The target is 4a-hydroxytetrahydrobiopterin dehydratase from Pirellulaceae.

Target sequence: MNESKSSPDWSSRHCVPCEGGIDRISADDASQYLTELPDWSLENDGNQITRKLNTGDFQTAIRHLNAIAKLAEAEQHHPDLHLTGYRHLRIVLTTHAIGGLSENDFVMAARINQVVS

Starting nanobody, numbered sequentially along the chain: QVQLVETGGGLVQTGGSLRLSCKASGRTSILSYVGWFRQAPGKERDFVAKILWFGSSTTYADSVKGRFTISRDNASNMVYLLMNNLKPEDTAVYYCAASTFLFKGNVAPEYYNYWGQGTQVTVSS

The two are predicted to dock like this:
Amino acid sequence: MNESKSSPDWSSRHCVPCEGGIDRISADDASQYLTELPDWSLENDGNQITRKLNTGDFQTAIRHLNAIAKLAEAEQHHPDLHLTGYRHLRIVLTTHAIGGLSENDFVMAARINQVVS
Amino acid sequence: QVQLVETGGGLVQTGGSLRLSCKASGRTSILSYVGWFRQAPGKERDFVAKILWFGSSTTYADSVKGRFTISRDNASNMVYLLMNNLKPEDTAVYYCAASTFLFKGNVAPEYYNYWGQGTQVTVSS
């Protein structure tokens, strides 16, 4: 059967240790993957992906941050989290060990989408 | 989960060409790299080439660079290894293999989760 998806099924995967050889994902491949991850944008010359989220109120923002924190600890891959204006979240994913994007960033992006939905 | 089936092996003379095919079936959405290894009699499995399942990145062993080309047909879930200018040293059982992780070190067999049964390539003088 022809496979028509443009990216792996990221939400079914788990993050892996970065040390010793996790692959950098090129900007072109990252752009292809983002066609299936709504609301995430490629930034910093293809070295990070970012989602901005208006949570509506402060308690929802904190609830999302706590859900993301639990996920990040379980996966051992941690986004940068910015809360400003009491309800505006900016979530940034990158893999510091390689100075760019790895599969871990896309796994986390897909899983974050599930927990903030 | 994933099944890999190789075809296209055979006997060929030095300087000749063959194209190996690998059909991937099952839950292929979990795949990251698909590639080829080979094992000559009495030797370990050696990396030959890999291609990103979702994308275009390829990697080759130094011994085959410029002679072998790996490619993927998105429409048919096929991975191909075009082998040109074959040498007796290329004689081996060729295995299709697939991994579920994206690592630059995926040139060692232990990083591959799924394996085909192998197809014999024999290069005669």

Nothing here is measured: all structures and binding outcomes are computed predictions.

The first mutant changes the binder's F to Y at position 54 and G to K at position 105, and is predicted to hurt binding. In CDR2, F54 lies against target K5, S6, S7 and P8, while G105 in CDR3 has no lasting contact. The mutant cannot be placed reliably, so the cause is unclear, and neither mutation is kept.

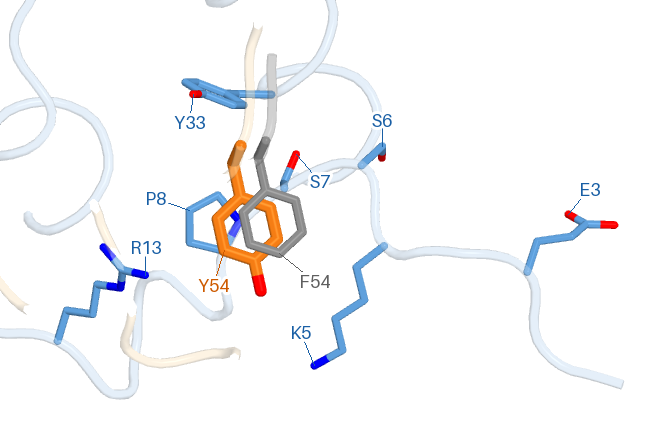
F to Y at position 54, with the old side chain gray, the new one orange and target residues, including K5 to P8 and Y33, blue. Only one of the repeated predictions is pictured each time, with dashes for its possible hydrogen bonds; a bond that most other predictions lack is treated as absent in the text.

Consider G to A at position 55. Relative to the start, predicted affinity is raised. G55 only grazes target D29 and Q32, whereas alanine rests against both and Y33, suggesting that its methyl group fills a small gap beside this helix. Elsewhere, binder S29 and S32 gain hydrogen bonds to target D9 and E103 respectively, while binder I30 and L31 lose theirs to target R13. This becomes the working design.

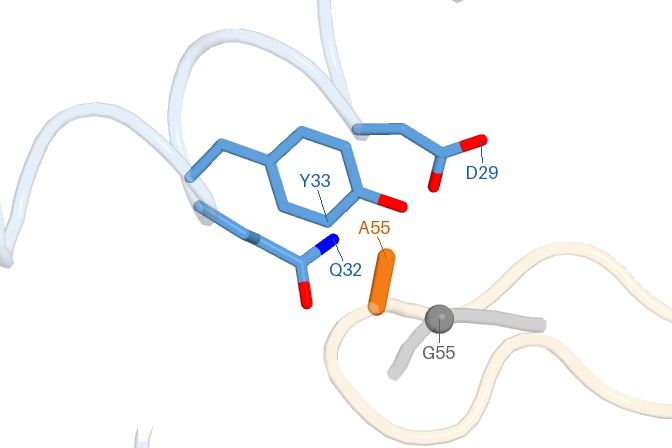
G to A at position 55, beside target D29, Q32 and Y33.

The mutant with S to P at position 57 and F to L at position 101 is expected to bind far more weakly than the working design. S57 hydrogen-bonds to target D29, and F101 brushes target R13 and E103. Proline cannot donate that bond, but with paired mutations and no dependable pose, this is only a possible cause. Both are dropped.

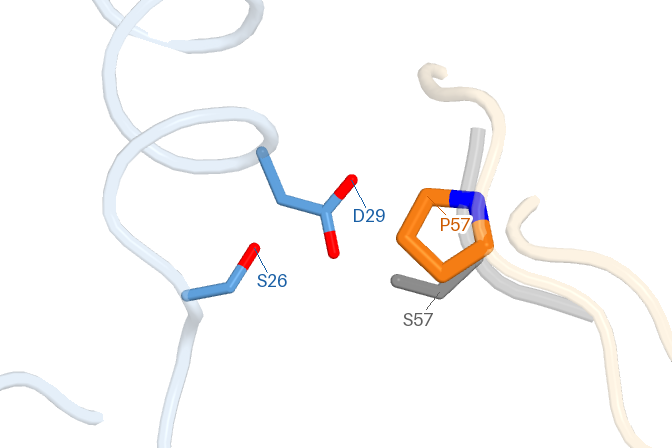
S to P at position 57, overlaid on the earlier design's pose, with target S26 and D29.

Under L to R at position 52 and K to N at position 104, predicted affinity falls steeply. L52 leans on target D29, and K104 pairs its backbone with that of target G21. The new residues have no trustworthy placement to explain the loss, and neither is retained.

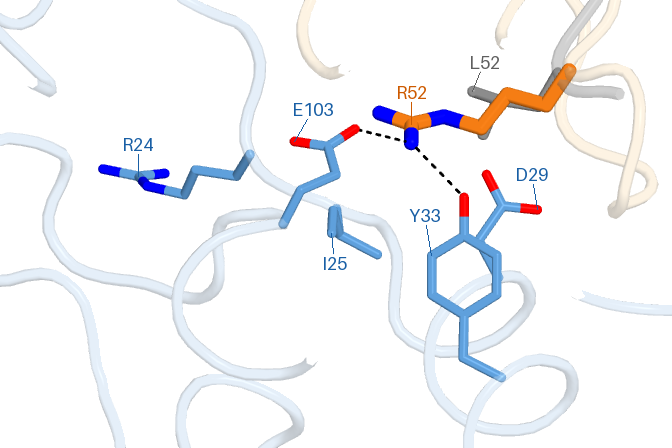
L to R at position 52, near target I25, D29, Y33 and E103.

Changing A to S at position 55 and A to R at position 108 seems, in the prediction, to hurt binding badly. A55 sits against target D29, Q32 and Y33, while A108 has no stable partner. A hydroxyl may suit the snug site at 55 poorly, but the pose is uncertain and arginine could also be responsible. The working design stands.

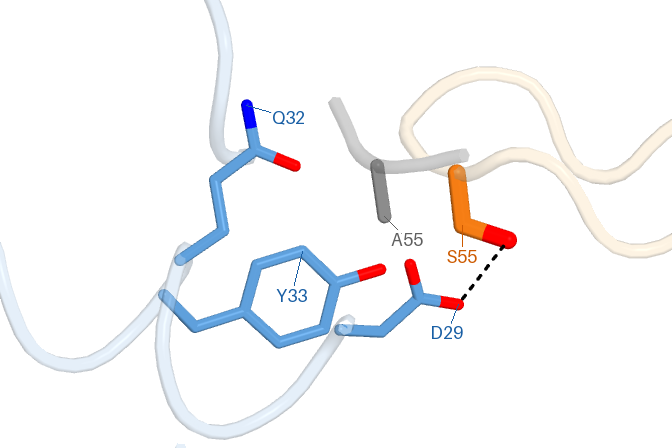
A to S at position 55, with target D29, Q32 and Y33.

Consider S to G at position 99 with F to Y at position 103. Predicted affinity is greatly raised. Position 99 makes no steady contact before or after. F103 skims target V16, P17 and E19 to D23, whereas Y103 settles on V16. Binder F101 gains packing against target I22, E103 and N104, although hydrogen bonds from binder S32 to target R13 and binder K104 to target D23 disappear. Glycine's flexibility and tyrosine's polar tip may help CDR3 seat itself, but their effects cannot be separated. Both join A55 in the working design.

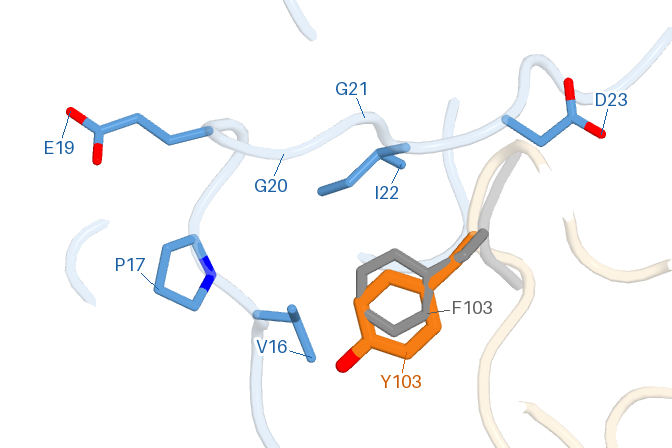
F to Y at position 103, alongside target V16, P17 and E19 to D23.

The mutant with F to K at position 54 and F to Y at position 101 is expected to show much weaker binding. K54 forms a salt bridge with target E36 but gives up the ring's contacts with S6, S7 and P8. Y101 hydrogen-bonds to the backbone of target H14 but leaves I22, E103 and N104. The new polar bonds apparently fail to repay the lost packing, and both mutations are discarded.

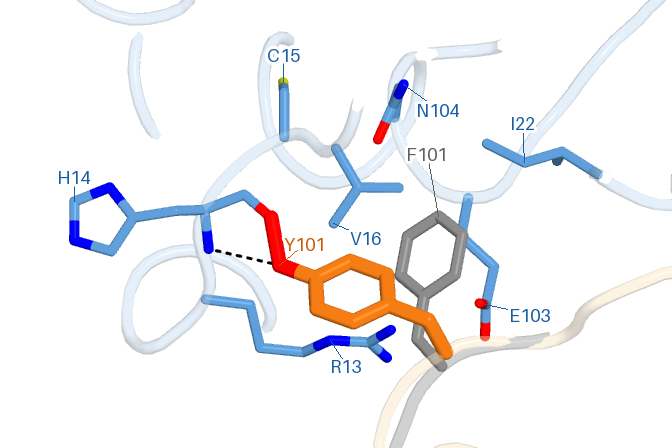
F to Y at position 101, among target H14, V16, I22, E103 and N104.

Under A to G at position 55 and T to G at position 100, modelled affinity moves sharply downward. A55 contacts the target helix, and T100 bonds through its backbone to target R13. The glycines remove a useful methyl group and may loosen the loops, though no reliable structure confirms this. Neither carries forward.

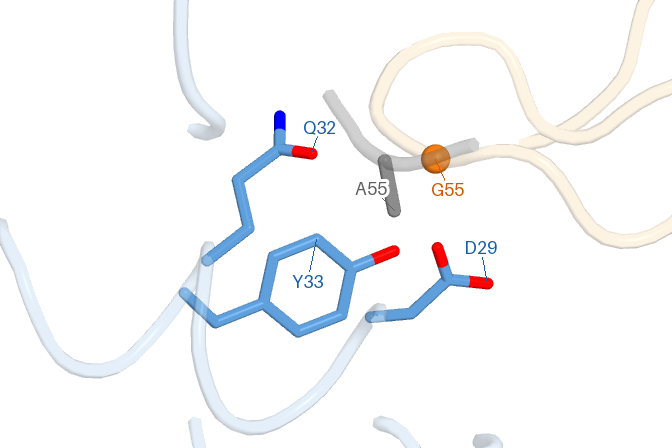
A to G at position 55, facing target D29, Q32 and Y33.

Changing L to Y at position 52 is predicted to hurt binding. Tyrosine keeps leucine's contact with target D29 and adds a hydrogen bond to D23. However, binder L102 and K104 stop packing against D23, and binder A55 loses target Q32. The larger ring may displace its neighbours, and L52 stays.

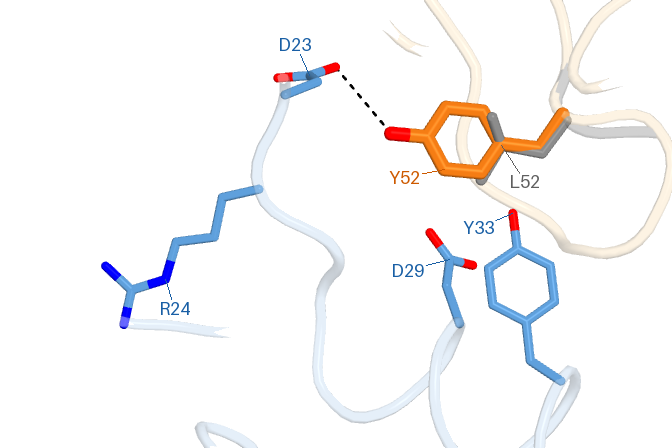
L to Y at position 52, with target D23, R24, D29 and Y33.

Consider S to V at position 56. Relative to the working design, computed affinity is lowered. The backbone bond to target D29 survives, but serine's hydrogen bond to Q32 gives way to packing against D28 and Q32. This polar patch probably prefers a hydroxyl to a branched hydrocarbon. S56 remains.

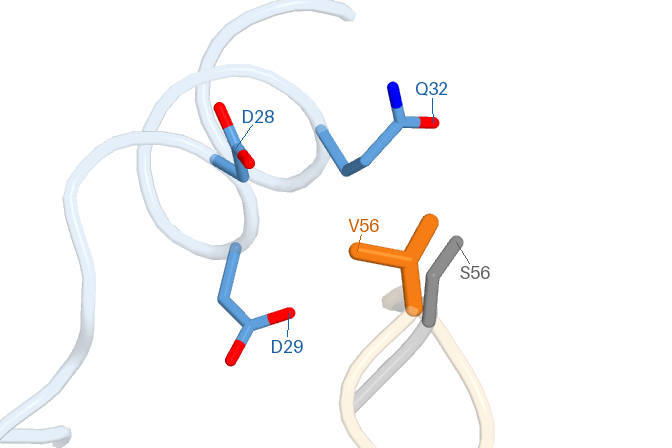
S to V at position 56, beside target D28, D29 and Q32.

The mutant with T to A at position 28 is expected to bind about on par with the working design. Neither residue at this CDR1 position holds a steady target contact, which likely explains the indifference. The mutation is not adopted.

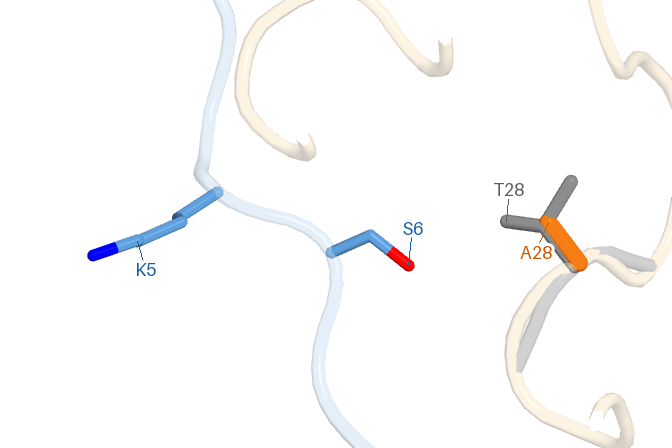
T to A at position 28, with target K5 and S6.

Under K to Y at position 104, predicted affinity moves downward. Backbone pairing and packing with target G21 persist, but contact with D23 is lost. A flexible, positive lysine plausibly suits that acidic neighbour better than a ring does, and K104 is kept.

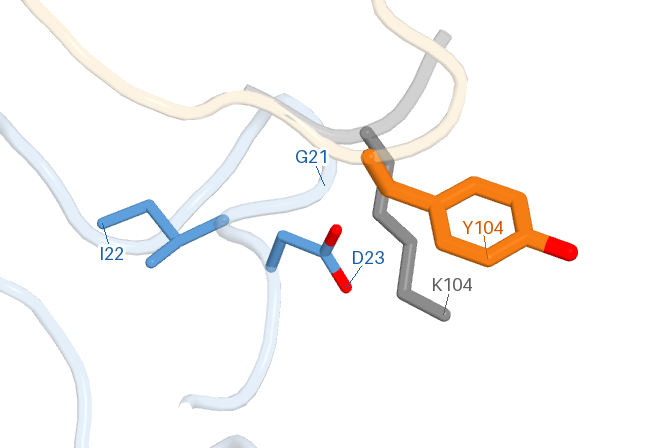
K to Y at position 104, next to target G21, I22 and D23.

Changing Y to V at position 103 and K to H at position 104 is predicted to hurt binding severely. V103 touches target I22 instead of V16, and H104 loses the backbone pairing with target G21. Binder L102 and N106 also lose hydrogen bonds to target D23. CDR3 seems to loosen its hold, outweighing a new salt bridge from binder R27 to target D9. The pair is set aside.

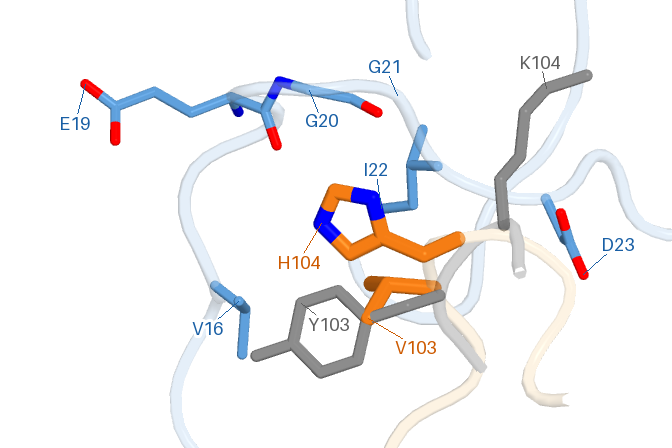
Y to V at position 103 and K to H at position 104, with target V16 and E19 to D23.

Consider A to G at position 55 with F to Y at position 101. Predicted affinity is greatly lowered. A55 normally meets the target helix, and F101 nestles among target V16, I22, E103 and N104. No credible pose emerges to explain the drop. Each mutation has appeared in another unfavorable pair, but neither is isolated here, and neither is kept.

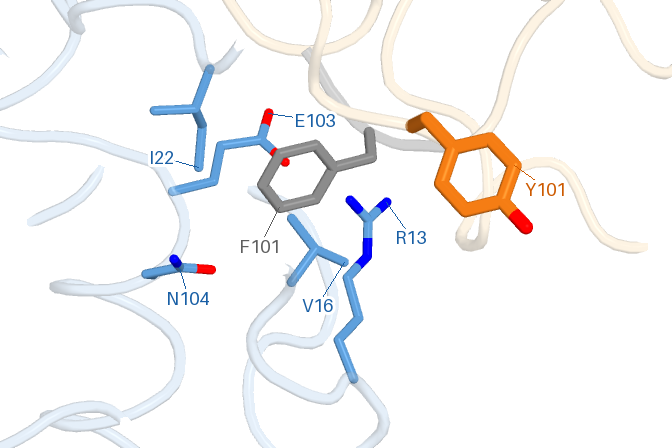
F to Y at position 101, with target R13, V16, I22, E103 and N104.

The mutant with S to F at position 32 and S to P at position 56 is expected to show far weaker binding. S32 hydrogen-bonds to target E103, and S56 to target D29 and Q32. Both hydroxyls vanish, and proline also lacks a backbone NH. Lost bonds are a plausible cause, although the mutant's placement is unresolved. The serines stay.

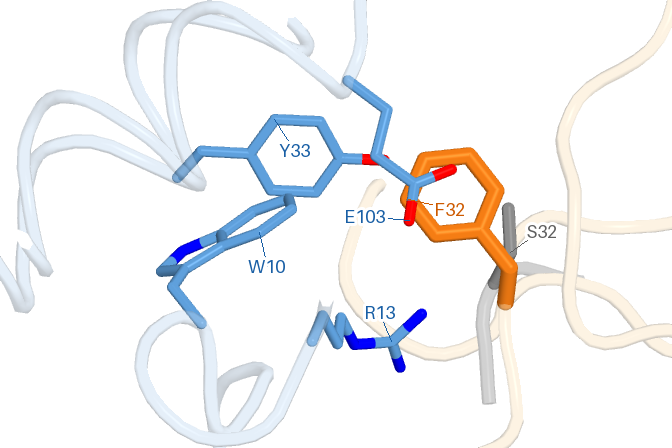
S to F at position 32, near target W10, R13, Y33 and E103.

Under L to E at position 102, computed affinity drops steeply. Leucine lies against target D23 and E103. Glutamate retains the backbone bond to E103 but loses that packing and the backbone pairing with D23. Repulsion from these acidic residues is the likely reason, and L102 is retained.

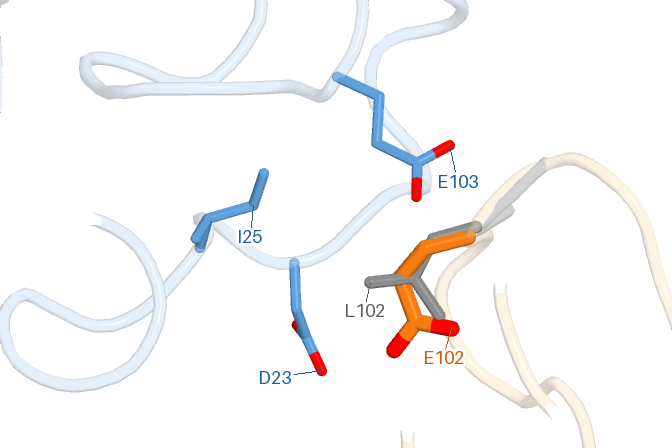
L to E at position 102, with target D23, I25 and E103.

The best design overall carries G to A at position 55, S to G at position 99 and F to Y at position 103. It has a confidently modelled interface and is predicted to bind far better than the start.

Final sequence: QVQLVETGGGLVQTGGSLRLSCKASGRTSILSYVGWFRQAPGKERDFVAKILWFASSTTYADSVKGRFTISRDNASNMVYLLMNNLKPEDTAVYYCAAGTFLYKGNVAPEYYNYWGQGTQVTVSS

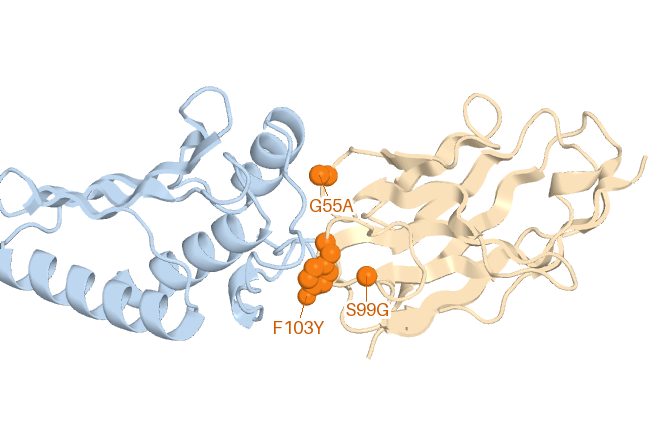
The final complex, with the target pale blue, the binder pale orange and side chains that differ from the start as orange spheres.

Against this target, the predictions favor an interface carried by CDR2 and CDR3, supported by hydrogen bonds from CDR1 residues S29 and S32. In CDR2, they favor leucine at 52, a small methyl group at 55 and hydrogen-bonding serines at 56 and 57 along the target helix bearing D29, Q32 and Y33. Phenylalanine at 54 covers target S6 to P8.

In CDR3, they favor G99 together with Y103, which rests on target V16, and phenylalanine at 101 among target V16, I22, E103 and N104. An uncharged leucine at 102 and a lysine at 104 suit the acidic surroundings while their backbones pair with target D23 and G21. The predictions argue against negative charge at 102, tyrosine at 52 or 104, and removal of the hydroxyl at 56, and more generally against gaining a polar bond at the cost of established packing or backbone pairing.